# Designing a minibinder against FlgB

The target is the flagellar basal body rod protein FlgB from Actinomycetota: MNAIGDTTMRGLEYALDGMKARMDVHANNLTNANTPGFRSARVDFESNLKQALASRDKDLDRTPGPQVKNAMGLADAQGNTVSLETEMTELMKANLMQRTLVNAYNFKVGVLRAAITGR

The starting design is a 67-residue minibinder: DDDDDDDDEDLEEYIELARKLISASKAGDNDLKDYFQQRMYEVSKDLSDDQFLEALIYFMDIMDSAD

A model of the two together, with the target as the first chain:
């Protein structure tokens, strides 16, 4: 009962933290779409998660958190690299994944709760 | 041992539903989004913990390749 939920729950928590950070960064980019000199950012975490889950230790506590990086993009005439279409697409994708992760998290919590209270 | 083939079918169904969810979201069709989200939730209950983590990784890859 206990060991399986621990690893999966930590993976879900890591992914949830990553998606929250990603949504915050893309929302910030979107807010600054007209700010001269603004350089868009992005969050990478998937490769760190994949590597941690593939390792024998599966030690997500030692895995680096979401990493904010400058996004690759051409600056416009005002030095701004934000692509509105890209930011809206990425925010939509992150929102879909966030909802999926929350549903999975709630399901796993319910399974653990039922196991504890089972008859 | 790996005698069990049916796991790939559940994973494939989850991934196909994920593609449909992305399409419904782009179309702005909230009813289809809710439908596919619910179907993914139901299919995920049949996945083991390891399979579910793998399914999430595939979903992330699908989202990266969309558009």
């Amino acid at each position: 009962m206990n060991a399986i939920g621990d690893t999966t729950m930590r993976g879900l928590e890591y992914a949830l933290d990553g998606m929250k950070a990603r949504m915050d960064v893309h929302a910030n980019n979107l807010t600054n779409a007209n700010t001269p000199g603004f350089r868009s950012a992005r969050v990478d975490f998937e490769s760190n998660l994949k590597q941690a889950l593939a390792s024998r230790d599966k030690d997500l506590d030692r895995t680096p958190g979401p990493q904010v990086k400058n996004a690759m993009g051409l600056a416009d005439a005002q030095g701004n690299t934000v692509s509105l279409e890209t930011e809206m697409t990425e925010l939509m994708k992150a929102n879909l994944m966030q909802r999926t992760l929350v549903n999975a998290y709630n399901f796993k919590v319910g399974v653990l709760r039922a196991a504890i209270t089972g008859r | 041992d790996d005698d069990d083939d049916d796991d790939d079918e559940d994973l494939e169904e989850y991934i196909e539903l994920a593609r449909k969810l992305i399409s419904a979201s782009k179309a702005g069709d909230n009813d289809l989004k809710d439908y596919f989200q619910q179907r993914m939730y139901e299919v995920s209950k049949d996945l083991s913990d390891d399979q579910f983590l793998e399914a999430l990784i595939y979903f992330m890859d699908i989202m990266d390749s969309a558009d």

The site is mostly helical. It includes the target's T8 and L12, a stretch around E46 to L53, and a helix running from T89 to K108. The binder meets it with three helices, chiefly the third.

All structures and outcomes here are computed, and none is measured. Each variant is made from, and compared with, the best design so far, called the template. Changes always refer to binder residues.

## F59->Y

Problem: F59, in helix 3, rests on the target's M97 and T100. Is predicted binding diminished in the F59->Y variant?

Solution: No, it is about the same, and the template stays. Tyrosine keeps the packing and adds a hydrogen bond to T100, with no evident benefit.

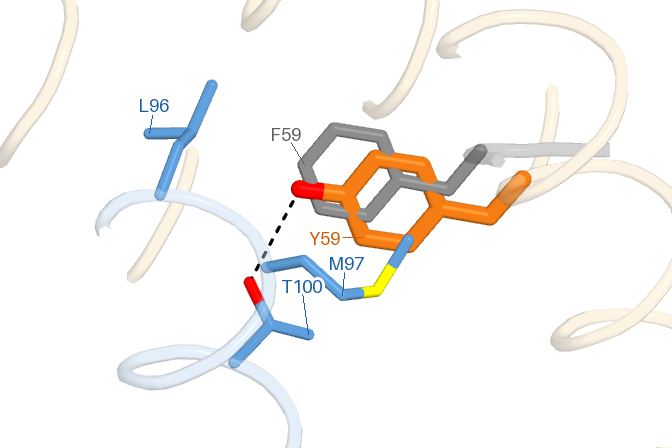
F59->Y beside the target's L96, M97 and T100, with the old side chain gray, the new one orange and target residues blue. In every panel, a dashed line is a polar contact in that particular model; the description keeps to bonds found in a majority of the models.

## L21->Y + F59->W

Problem: L21, in helix 1, lies against the target's L96, and F59 against M97 and T100. What would you expect if both became larger aromatics?

Solution: Expect much weaker binding; the variant is dropped. No reliable binding arrangement emerges. Crowding is plausible, but neither change can be blamed individually.

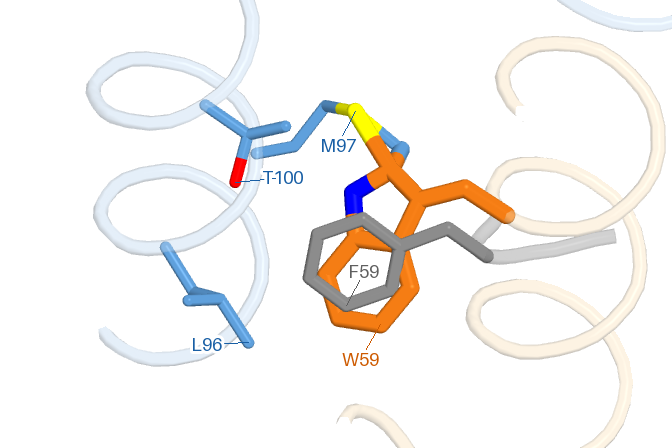
F59->W with the target's L96, M97 and T100.

## M63->L

Problem: M63, late in helix 3, packs against the target's K93 and M97 and makes a backbone hydrogen bond with K93. Does M63->L weaken predicted binding?

Solution: No, it strengthens it, and L63 enters the template. The same contacts persist, while the binder's D64 no longer sits near the target's similarly charged E46. Shorter, less flexible leucine may seat this helix end better, easing that repulsion.

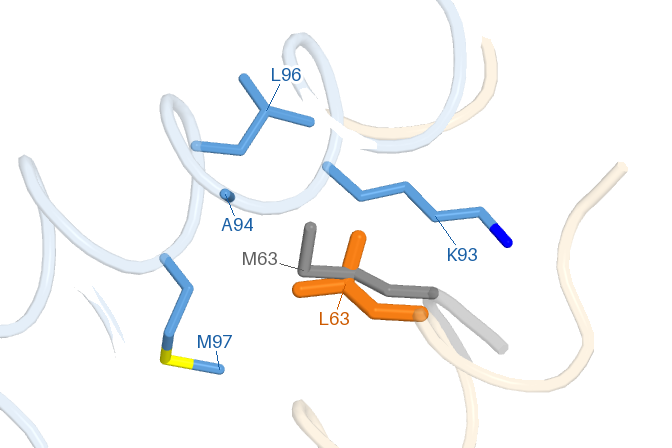
M63->L with the target's K93, A94, L96 and M97.

## L63->W

Problem: L63 now contacts the target's K93 and M97. Is predicted binding diminished in the L63->W variant?

Solution: Yes, greatly, so leucine stays. Tryptophan also reaches the target's L96, but the binder's L21 and S25 lose their hold on that residue, and D64 again approaches the target's E46. The bulky ring probably displaces its neighbours.

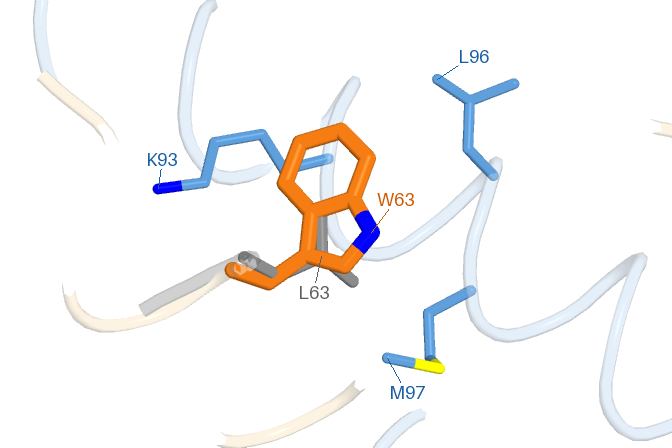
L63->W with the target's K93, L96 and M97.

## L21->T

Problem: L21 leans on the target's L96. What would you expect from a smaller, more polar threonine?

Solution: Expect roughly unchanged binding; L21 is retained. Threonine only grazes L96, and the binder's Q37 stops packing against the target's R99. These contacts seem to contribute little.

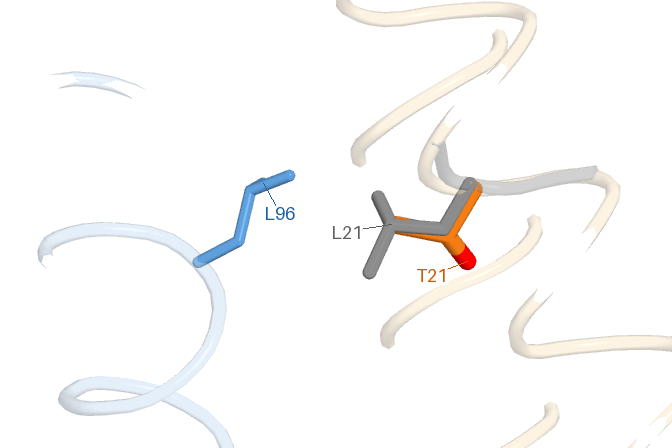
L21->T with the target's L96.

## Y41->L

Problem: Y41, in helix 2, touches the target's N103 and F107. Does Y41->L weaken predicted binding?

Solution: No, it strengthens it, and L41 joins the template. Leucine keeps N103 and gives up F107, so the contacts alone do not explain the gain. Its compact shape or greater helix propensity may help.

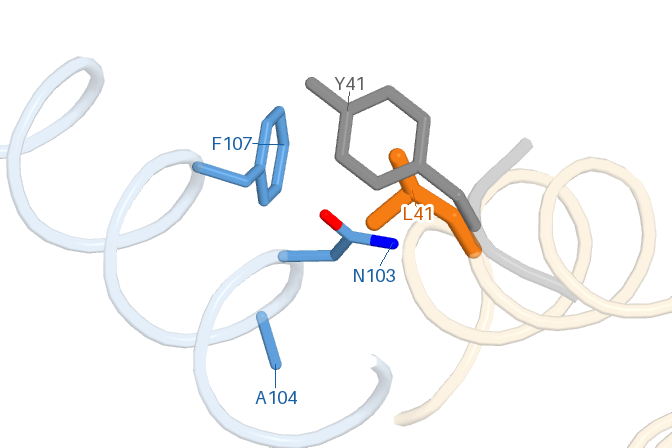
Y41->L with the target's N103, A104 and F107.

## L56->A

Problem: L56, midway along helix 3, meets the target's L101. Is predicted binding diminished in the L56->A variant?

Solution: Yes, sharply, and the template stands. Alanine still touches L101, but its surroundings shift. The binder's M60 trades the target's L49 for M19, while the binder's M40 and L53 pick up the target's T100 and G11, respectively. The interface probably rearranges around a gap that alanine cannot fill.

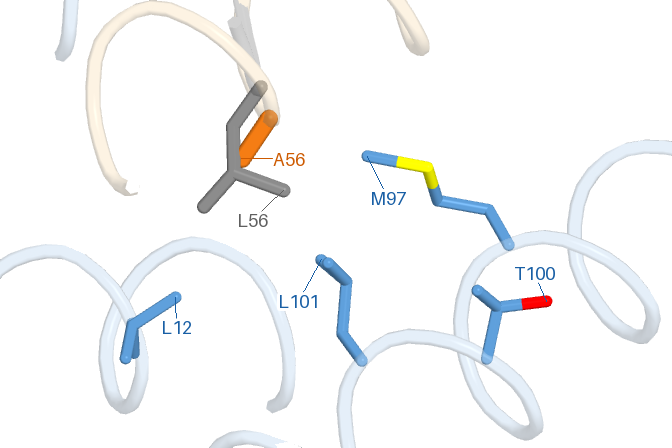
L56->A with the target's L12, M97, T100 and L101.

## F59->Q

Problem: In the current template, F59 covers the target's L96, M97 and T100. What would you expect from F59->Q?

Solution: Expect far weaker binding; F59 remains. Glutamine loses L96 but keeps M97 and hydrogen-bonds to T100, and the binder's L56 now touches M97. Tyrosine also bonds to T100 and is tolerated, so the aromatic ring is probably what matters.

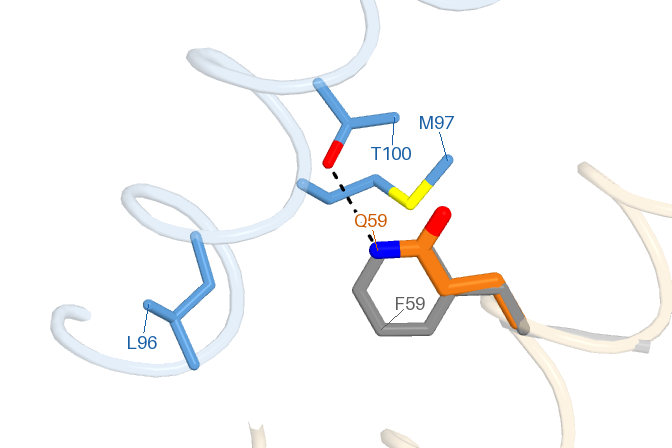
F59->Q with the target's L96, M97 and T100.

## L63->Y

Problem: L63 packs against the target's K93 and M97, with a backbone hydrogen bond to K93. Does L63->Y weaken predicted binding?

Solution: Yes, severely, and it is set aside. The packing survives, but the hydrogen bond goes and the binder's D64 returns toward the target's E46. Like tryptophan, tyrosine seems too bulky for the helix end to sit well.

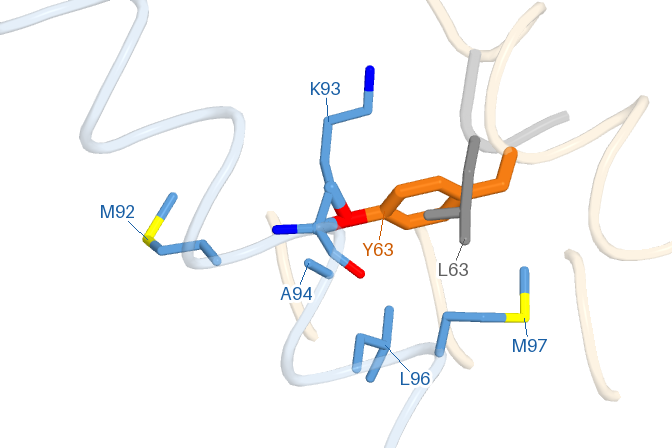
L63->Y with the target's M92, K93, A94, L96 and M97.

## L56->E

Problem: L56 makes a nonpolar contact with the target's L101. Is predicted binding diminished in the L56->E variant?

Solution: Yes, by a wide margin, so L56 is kept. Glutamate touches both M97 and L101, but burying a charge among oily side chains is likely costly. Together with alanine, this suggests the position needs both bulk and hydrophobicity.

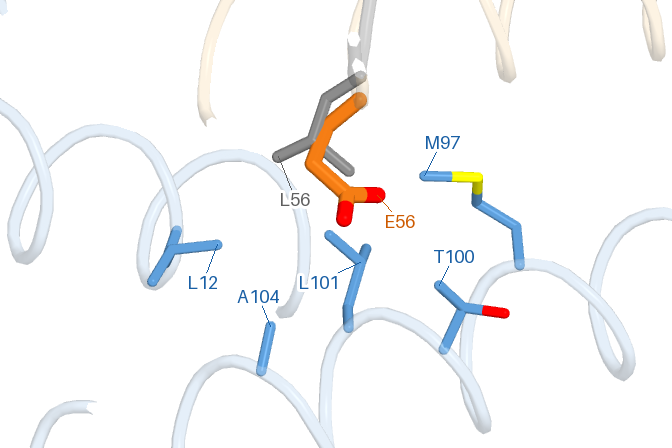
L56->E with the target's L12, M97, T100, L101 and A104.

## D50->Y + L63->W

Problem: D50, in helix 3, has no lasting target contact in this template, while L63 sits on the target's K93 and M97. What would you expect from D50->Y + L63->W?

Solution: Expect much weaker binding; neither change is kept. The variant has no dependable modelled placement. L63->W is very damaging alone and could account for this, leaving the effect of D50->Y unknown.

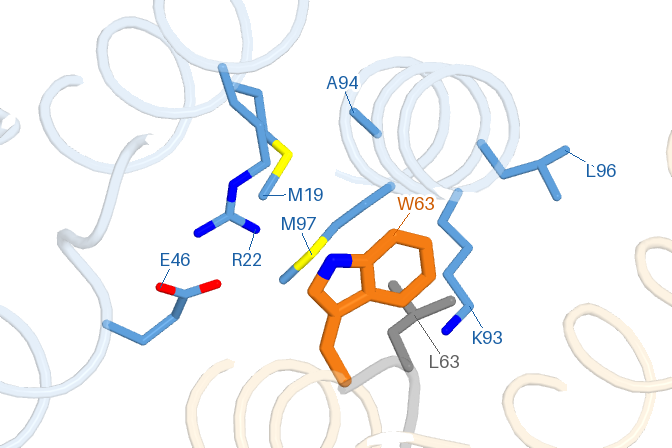
L63->W with the target's M19, R22, E46, K93, A94, L96 and M97.

## D49->H + F52->Y

Problem: Early in helix 3, D49 touches the target's T8 and forms a salt bridge with K108, though it lies near the acidic D6. F52 packs against the target's T8, L12 and A104. Does D49->H + F52->Y weaken predicted binding?

Solution: Yes, greatly, and the template is unchanged. Histidine touches I4 and hydrogen-bonds to T8, but the salt bridge is gone. Tyrosine keeps L12 and A104 and loses T8. The missing charge pair, a hydroxyl in a nonpolar spot, or both could be responsible.

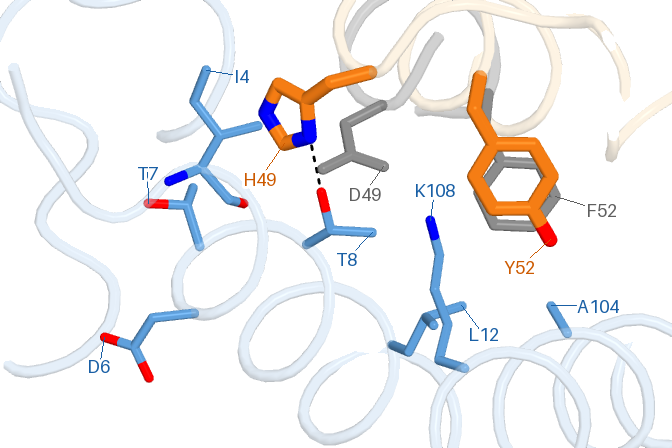
D49->H + F52->Y with the target's I4, D6, T7, T8, L12, A104 and K108.

## D67->P

Problem: D67, the binder's last residue, just brushes the target's K93. Is predicted binding diminished in the D67->P variant?

Solution: No, it is essentially undiminished, and D67 stays. Proline grazes T89 and K93. This loop position is probably too peripheral to matter much.

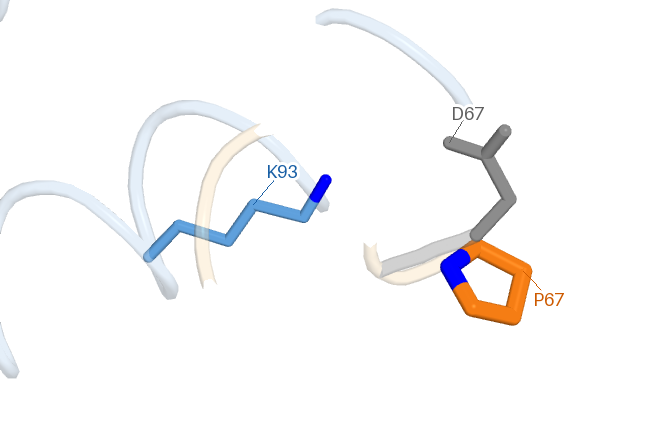
D67->P with the target's K93.

## D64->E

Problem: D64, near the end of helix 3, makes only slight contact with the target's K93. What would you expect from the longer glutamate?

Solution: Expect about the same binding; the template holds. E64 forms a salt bridge with the target's R42, but at the interface's edge, competition from water may cancel the benefit.

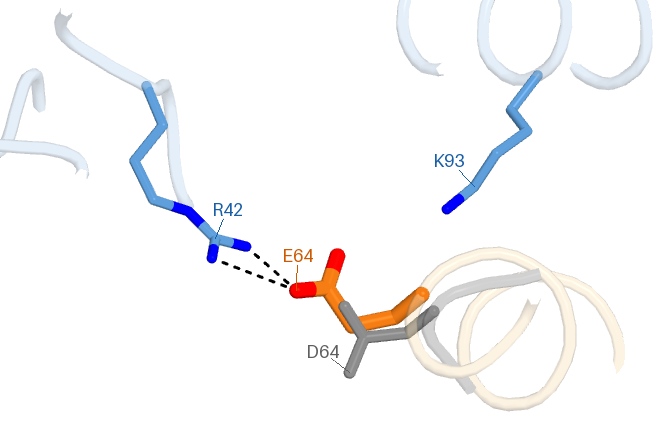
D64->E with the target's R42 and K93.

## I57->L + A66->V

Problem: I57, in helix 3, rests on the target's K50 and L53. A66, in the terminal loop, makes a backbone hydrogen bond with the target's K93. Does I57->L + A66->V weaken predicted binding?

Solution: No, it strengthens it, and both changes enter the template. L57 keeps the old contacts and also reaches the target's L49. V66 keeps the hydrogen bond and adds packing against K93. Fuller nonpolar contact is a likely reason, though the credit cannot be divided.

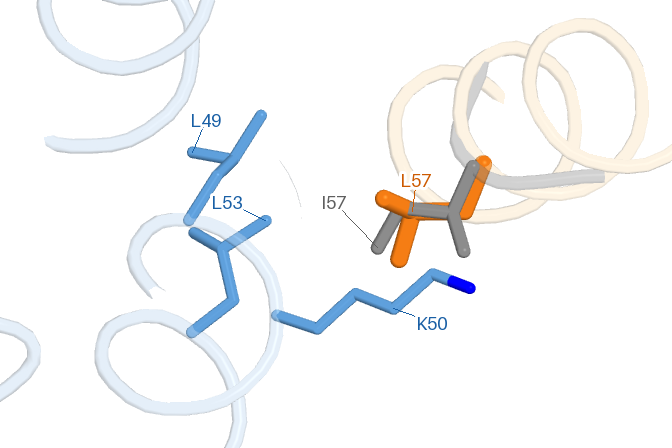
I57->L with the target's L49, K50 and L53.

## K26->E + Q37->H

Problem: K26, in helix 1, hardly reaches the target's M92. Q37, in helix 2, packs against the target's R99 and hydrogen-bonds to T100 and the L96 backbone. Is predicted binding diminished in the K26->E + Q37->H variant?

Solution: No, it is about level, and neither change is adopted. E26 stays marginal, while H37 loses the hydrogen bonds and packs against L96 and R99. The bonds may be dispensable, or gains and losses may offset each other.

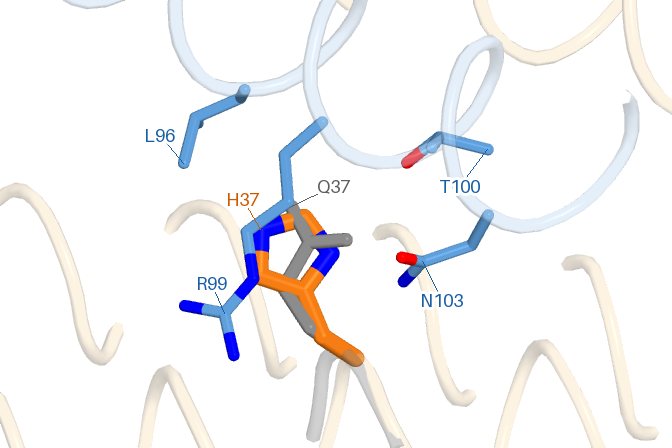
Q37->H with the target's L96, R99, T100 and N103.

## The final design

The best design carries Y41->L + I57->L + M63->L + A66->V. Its interface is modelled with confidence, and it is predicted to bind far better than the starting design.

Its sequence is: DDDDDDDDEDLEEYIELARKLISASKAGDNDLKDYFQQRMLEVSKDLSDDQFLEALLYFMDILDSVD

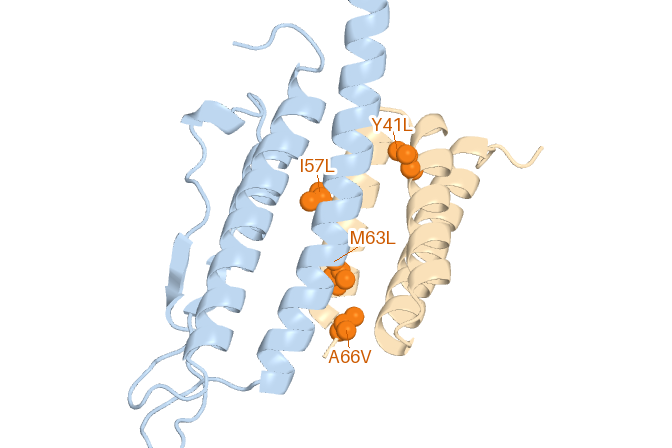
The final complex, with the target pale blue, the binder pale orange and side chains that differ from the start as orange spheres.

## What FlgB wants from a binder

The predictions favor a well-fitted hydrophobic face on helix 3. Position 56 needs a substantial nonpolar side chain against the target's L101, and position 59 a phenylalanine or tyrosine over M97 and T100. Leucine is preferred at 63, beside the target's K93 and M97, and at 41 in helix 2, beside N103. The binder's L57 and V66 help as a pair. D49, which pairs with the target's K108, and F52, which covers L12 and A104, are best kept, although they are only tested together.

The predictions disfavor large rings at binder position 63, alanine or glutamate at 56, glutamine at 59, and the combination of Y21 with W59. Extra hydrogen bonds and peripheral salt bridges bring no clear predicted gain in these variants. What they favor most is a nonpolar side chain of suitable size and shape at each packed position.